Q: What chemical problem does this site pose?

A: The target is an RHS repeat protein from the Pseudomonas fluorescens group, possibly just one domain. Its strands and loops mix leucines and aromatic rings with charged side chains, so a helical minibinder must cover greasy surface without leaving polar groups unpartnered. All structures and binding changes here are predictions, not measurements.

Q: The target sequence is MLLIHPDKTEEHLKRDAEGRLLTHIDALRQRIAWHYNEAGLIQQRLDANGTTLDYRWDRLGQLIELRNENNSSARFKYDPAGRLTDAPP

The binder starts as MSSEEKIKELKKNAGNNKELKKLIKKLEKLVKEYRKAKKSEKRELKQKLANFLKTIQEAKFQEEYRKKFSDKQFNVLMELMDIIPEILIQ

Modelled complex:
Amino acid sequence: MLLIHPDKTEEHLKRDAEGRLLTHIDALRQRIAWHYNEAGLIQQRLDANGTTLDYRWDRLGQLIELRNENNSSARFKYDPAGRLTDAPP
Amino acid sequence: MSSEEKIKELKKNAGNNKELKKLIKKLEKLVKEYRKAKKSEKRELKQKLANFLKTIQEAKFQEEYRKKFSDKQFNVLMELMDIIPEILIQ
């Protein structure tokens, strides 16, 4: 979807068939893209500066990993009740 | 731009949308608590942040609020999703 502001700056939004935001190009022409897994959860976010953010989810939909473009990461483990059990370095 | 500066901007862009304001305030509280917490205290807060992230990006949540939010307000929601990973990957 194309938005045109009165000062002629533009924002561009694209959505998938479920209405989820796939791309956003802001008024400064910086593009952000989102990719989703089959369960409808975000899998990756990319921006124009080469920043990436990767998401991993377990089969219960619980977040198990975040990883950025520099390979820095946060990881999460859960008990059978769904409570976070881990704080690894 | 720091997470706190980004949250301030998101509050301004939320307009009069009560649900969006509530989400922003909830995230703001969690972020402040997380930054003040000792390492031993961060596990519960990490889970709350991860749960928040899952909730706002689920397809049914986005579909339910797509009709209630302007495109600008919906972009605020998507920007909220960026704050949590930035904090958690530290």

Mutations are always in the binder, and each variant is compared with the working design, the best so far. Binder M78 lies against target L21 and W34. Is predicted binding up, down or flat with M78→V?

A: Flat, so the start remains the working design. Valine keeps W34 but loses L21, and binder N75 loses its hydrogen bond to target H24. Apparently neither is essential here.

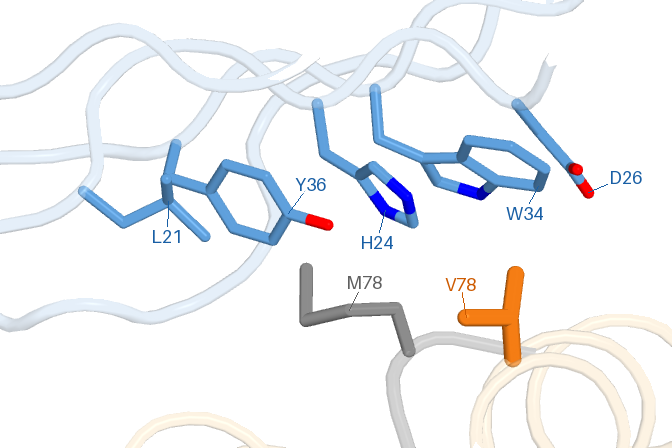
M78→V near target L21, H24 and W34, with the old side chain gray, the new one orange and target residues blue. These views use one predicted model apiece and draw its polar contacts as dashes; the text goes by what most predictions agree on, which may be fewer bonds.

Q: A59 grazes target R20 and G40, and L88 rests on target L66 and F76. A59→P with L88→I: keep or toss?

A: Toss; predicted binding worsens. Proline meets G40 and isoleucine keeps both partners, but binder K54 loses a hydrogen bond to the target G61 backbone. Either mutation might shift the helices.

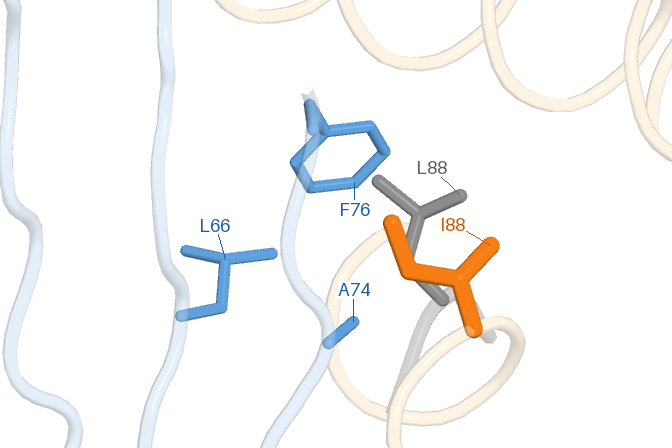
L88→I beside target L66, A74 and F76.

Q: D82 forms a salt bridge with target R45. Is D82→V an improvement or a regression?

A: A large predicted regression, with no reliable bound arrangement. Valine cannot pair with arginine, so it probably leaves that charge uncompensated.

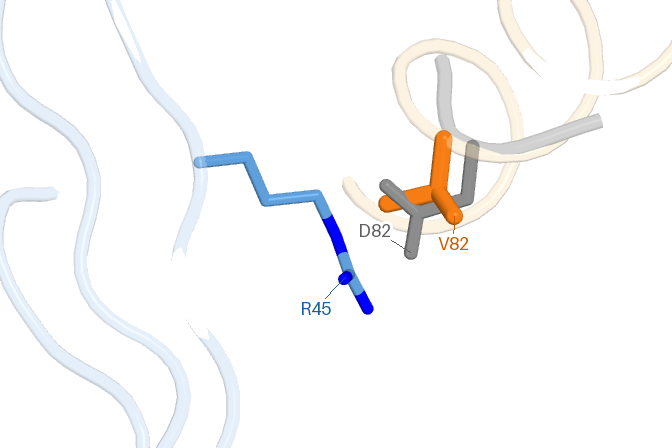
D82→V near target R45, with the variant laid onto the earlier pose.

Q: R66 brushes target R15 and G19, L88 covers target L66 and F76, and I89 meets target L66, S72 and S73. What do R66→Q, L88→T and I89→S do together?

A: They severely impair predicted binding, and no convincing complex emerges. Shrinking two hydrophobic side chains into alcohols plausibly uncovers target L66, though no mutation is isolated.

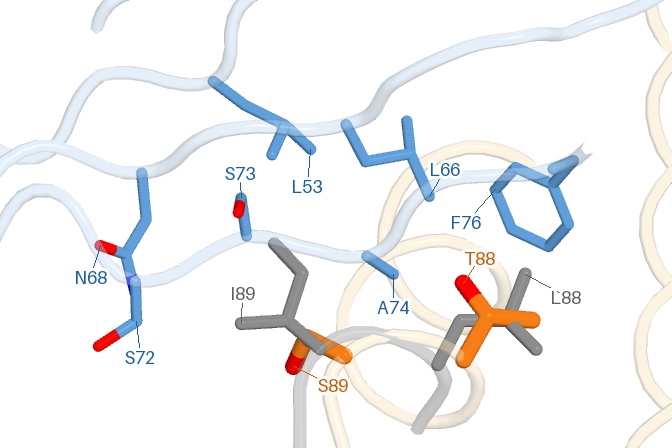
L88→T and I89→S near target L66, S73 and F76, with the variant laid onto the earlier pose.

Q: K54 lies along target W57 and G61, bonding to the latter's backbone. With K54→R and I89→M, at the position touching target L66, S72 and S73, is binding up, down or flat?

A: Up in the prediction, and both enter the working design. Arginine keeps lysine's contacts and adds target L41, while methionine trades target S72 for N68. Binder R66 also gains a hydrogen bond to the target E18 backbone. Longer reach may help at either position.

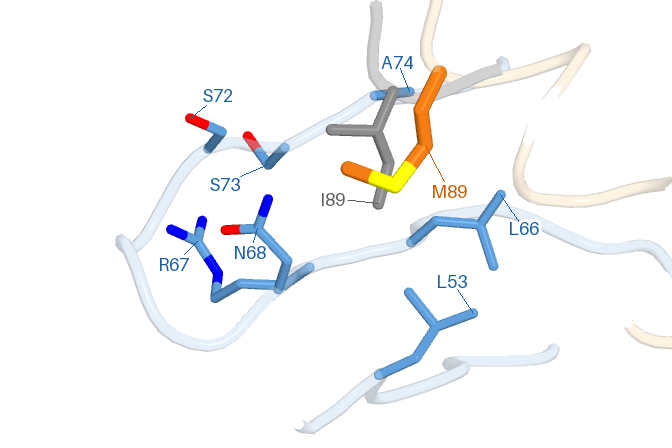
I89→M among target L66, N68, S72 and S73.

Q: Binder L53 sits against target Y55 and W57. Keep or toss L53→Y?

A: Toss; predicted binding collapses, leaving no dependable pose. The space beside those rings is probably too tight for another ring and its hydroxyl.

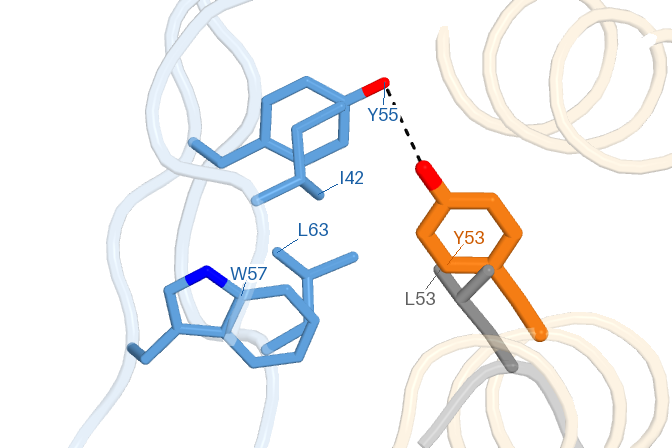
L53→Y beside target Y55 and W57.

Q: R35 has no stable target contact, and N75 touches target H24. Are R35→N and N75→T an improvement or a regression?

A: A predicted regression. Threonine keeps H24 and adds target L13, while N35 stays off the interface. The contacts don't explain the decline.

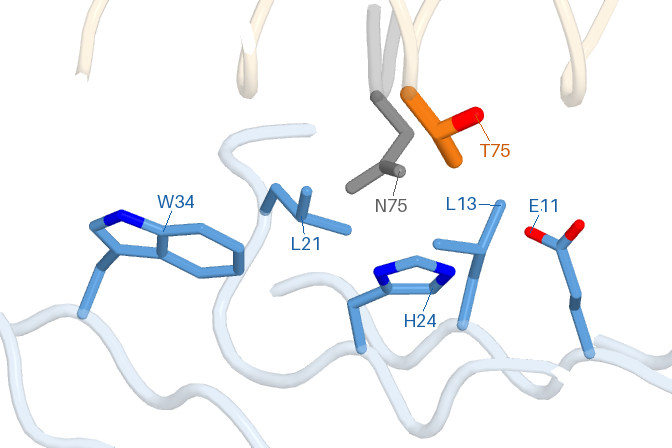
N75→T near target L13 and H24.

Q: R43 leans on target L84 and T85, and D82 pairs with target R45. What do R43→K and D82→N do?

A: They sharply weaken modelled binding. Lysine retains both neighbors. Asparagine hydrogen-bonds to R45 and touches target W34, but the salt bridge is gone. Taken with the valine result, this suggests the charge matters, though R43→K may contribute.

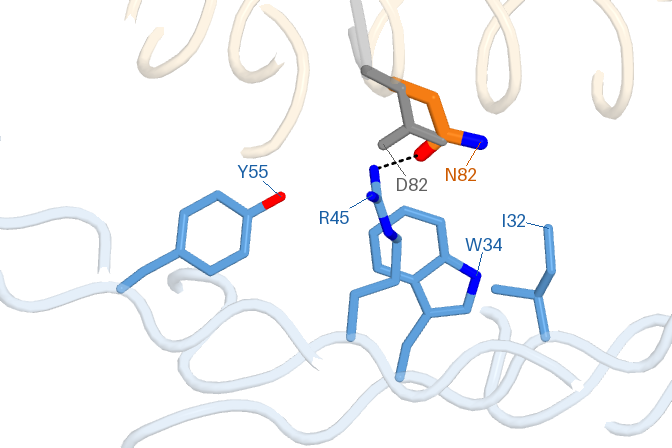
D82→N beside target W34 and R45.

Q: E58, in a binder loop, makes no lasting target contact. Up, down or flat for E58→S?

A: Predicted binding is far down. Serine just grazes target G40 and L41, and binder R66 loses its bond to target E18. The contacts leave the size of the drop unexplained; glutamate may help set the loop's shape.

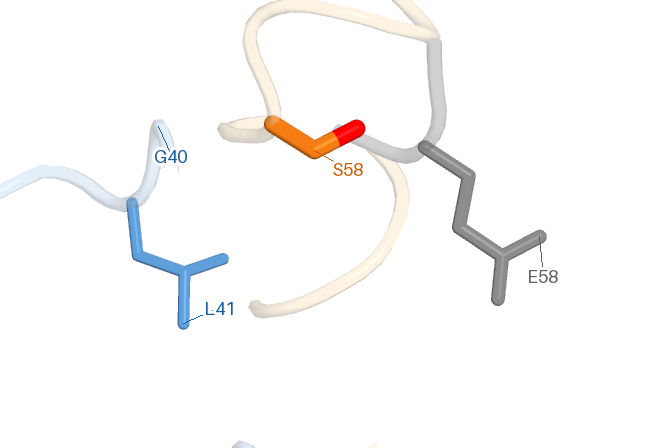
E58→S near target G40 and L41, with the old binder laid onto the new pose.

Q: R43 contacts target L84 and T85, and M89 spans target L66, N68 and S73. Keep or toss R43→L with M89→K?

A: Toss; computed binding is much worse. Leucine preserves arginine's partners, but lysine holds only L66, and binder L88 slips off that same residue. A charge at this hydrophobic patch is a plausible cause, though not an isolated one.

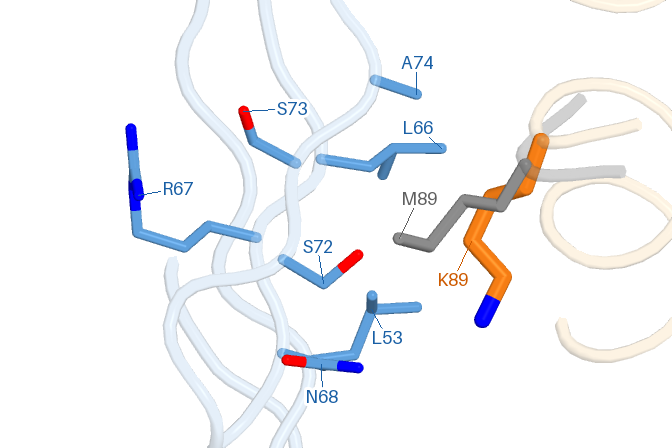
M89→K near target L66, N68 and S73.

Q: L88 covers target L66 and F76. Is L88→Q an improvement or a regression?

A: A steep predicted regression, without a credible docked structure. Glutamine is similar in size, but its amide probably gives up water and finds no hydrogen-bond partner among these nonpolar groups.

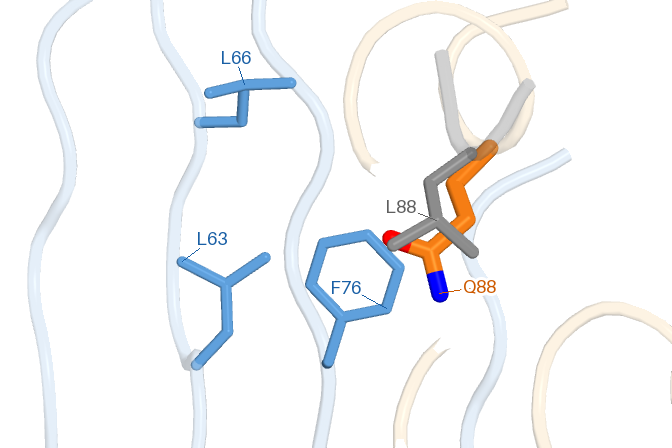
L88→Q beside target L63, L66 and F76.

Q: R43 touches target L84 and T85, D71 touches target L13 and pairs with R15, and K72 has no steady partner. Explain what R43→P, D71→E and K72→R do.

A: They greatly impair predicted binding. Glutamate keeps the salt bridge but trades L13 for target M1, and R72 bonds to target H5. Proline barely reaches L84 and, lacking a backbone NH, may disturb its helix. The blame cannot be divided.

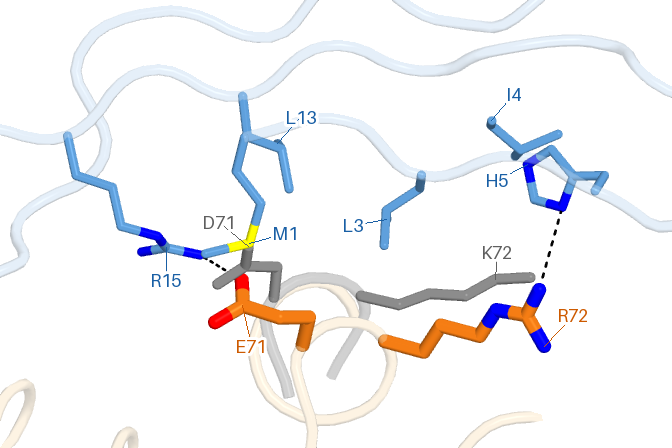
D71→E and K72→R near target M1, H5, L13 and R15.

Q: K46 hydrogen-bonds to the backbone of target P88, N75 touches target H24, and E79 has no regular contact. Up, down or flat for K46→I, N75→T and E79→Q?

A: Predicted binding is up, and all three join the working design. Isoleucine exchanges the hydrogen bond for packing against target F76, L84 and A87. T75 stays on H24 and Q79 remains unengaged. The new hydrophobic cluster is the likeliest reason, but it is never tested alone.

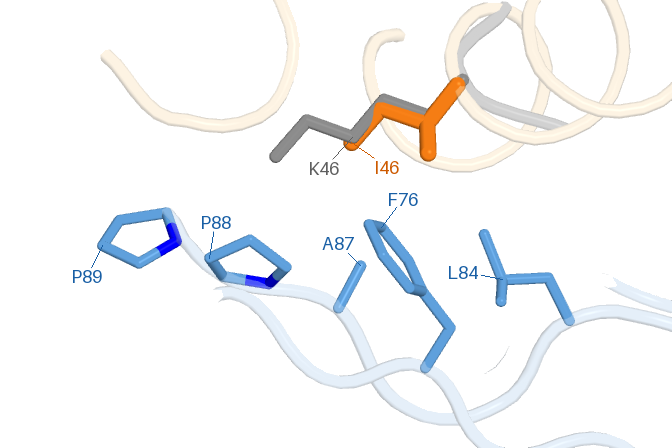
K46→I among target F76, L84, A87 and P88.

Q: Binder L53 meets target Y55 and W57, and P85 meets target L53, Y55 and L66. Keep or toss L53→I with P85→L?

A: Toss; modelled binding falls a long way. L85 keeps proline's partners, but I53 loses steady contact, and binder R66 leaves target E18 and G19. Isoleucine's branching may fit poorly, or the larger L85 may push the surfaces apart.

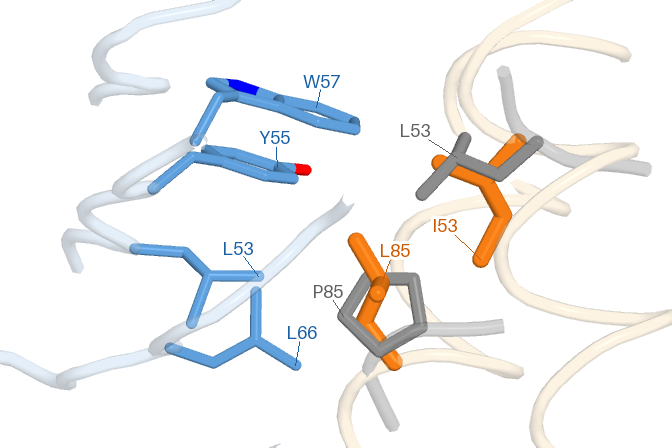
L53→I and P85→L near target L53, Y55, W57 and L66.

Q: Q62 has no consistent contact with the target. Is Q62→M an improvement or a regression?

A: Neither; it is predicted to perform on par and is not carried forward. Methionine finds no partner either, so its greasiness presumably buys nothing.

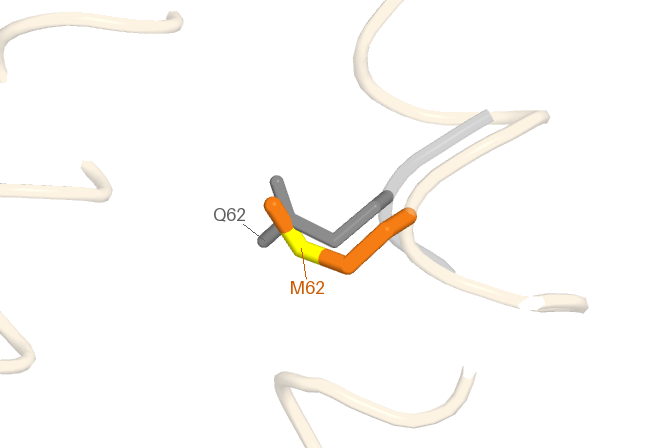
Q62→M, with no target residue close enough to draw.

Q: P85 nestles against target L53, Y55 and L66. What does P85→V do?

A: It enhances predicted binding and enters the working design. Valine keeps the same partners, while binder T75 gains target L13 and binder L53 loses target Y55. Valine probably fills the space compactly while restoring a backbone NH to the helix.

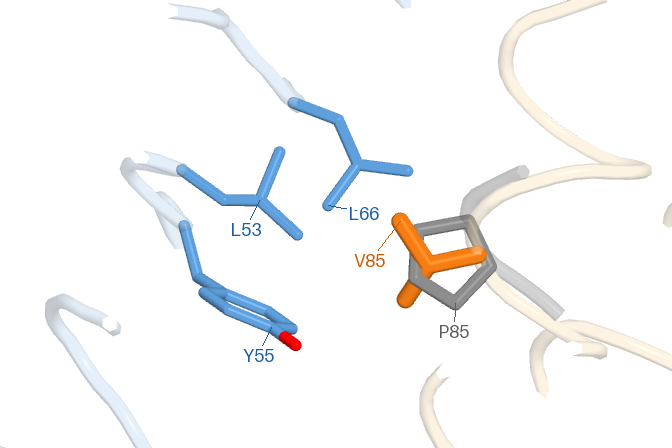
P85→V against target L53, Y55 and L66.

Q: Q57 touches target L41 and I42 and bonds to the I42 backbone. R66 bonds to the target E18 backbone and touches G19, while M78 covers target L21 and W34. Up, down or flat for Q57→T, R66→K and M78→I?

A: Far down, as computed. Isoleucine keeps its partners and adds target H24, but threonine only touches I42 and lysine merely skims target R15. Losing the backbone hydrogen bonds may be the main cost.

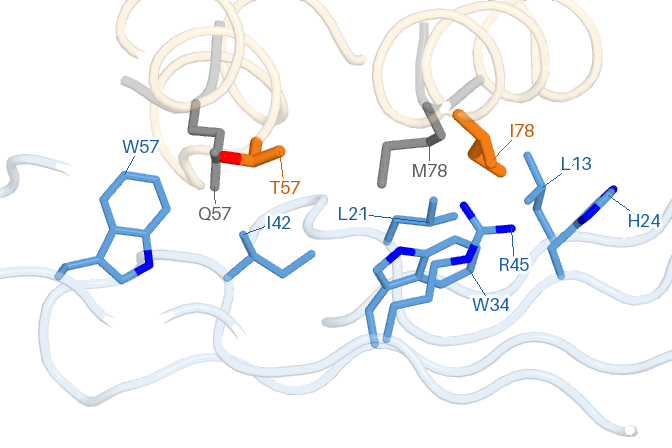
M78→I and Q57→T near target L21, H24, W34 and I42.

Q: A50 lightly touches target L63 and Y78, and Q57 holds target L41 and I42. Keep or toss A50→I with Q57→T?

A: Toss; predicted binding is much poorer. Isoleucine settles against target L63 and F76, but threonine again lacks the I42 hydrogen bond. Binder Q47 loses target G82 and R83, and binder L53 loses target W57. Threonine may be too short, and isoleucine too bulky.

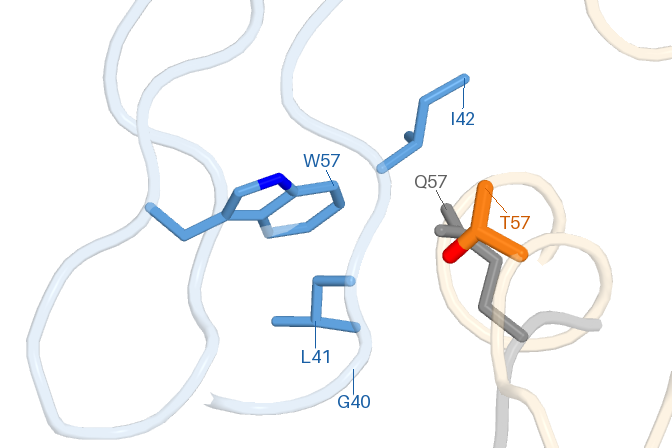
Q57→T beside target L41, I42 and W57.

Q: Take A50, near target L63 and Y78, and the unpartnered E58. Are A50→I and E58→S an improvement or a regression?

A: A predicted regression. Isoleucine again reaches L63 and F76, and serine grazes target G40 and L41. Binder Q47 and L53 lose the same contacts as before, suggesting that bulk at 50 displaces their helix. Still, E58→S alone was harmful in an earlier design, so the cause is uncertain.

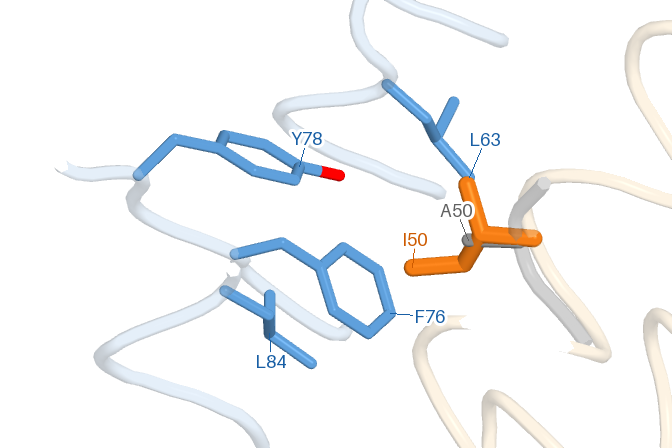
A50→I among target L63, F76, Y78 and L84.

Q: Which design is best overall?

A: The one carrying K46→I, K54→R, N75→T, E79→Q, P85→V and I89→M. Its modelled interface is confident, and it is predicted to bind far better than the start.

Its sequence is MSSEEKIKELKKNAGNNKELKKLIKKLEKLVKEYRKAKKSEKRELIQKLANFLRTIQEAKFQEEYRKKFSDKQFTVLMQLMDIIVEILMQ

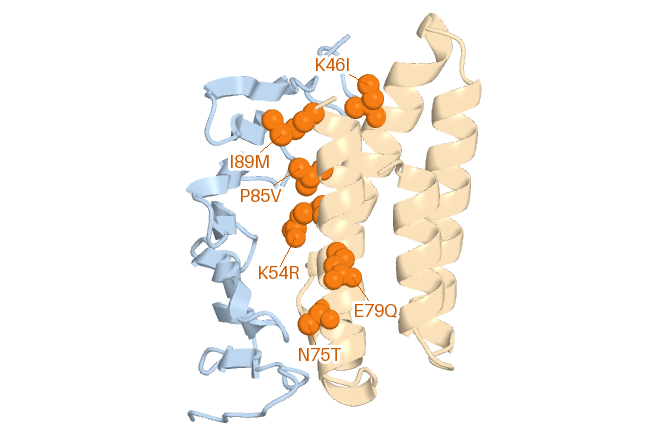
The final complex, with the target pale blue, the binder pale orange and side chains that differ from the start as orange spheres.

Q: What does this target want from a binder?

A: The predictions favor well-fitted hydrophobic side chains over its nonpolar surface: binder I46 on target F76 and L84, L53 on target W57, V85 on target L53, Y55 and L66, L88 on target L66 and F76, and M89 on target L66. Binder 78, over target W34, accepts methionine or valine.

They also favor specific polar partners, above all binder D82 opposite target R45. The best design pairs D71 with target R15 too, and uses long side chains to reach target backbone: R43 to T85, Q47 to G82 and L84, R54 to G61, Q57 to I42 and R66 to E18.

In the binder, they argue against neutralizing 82, putting polar groups at 88, placing a ring at 53 and replacing E58 with serine. On weaker evidence from combined mutations, they disfavor enlarging 50, shortening 57 and putting serine or lysine at 89.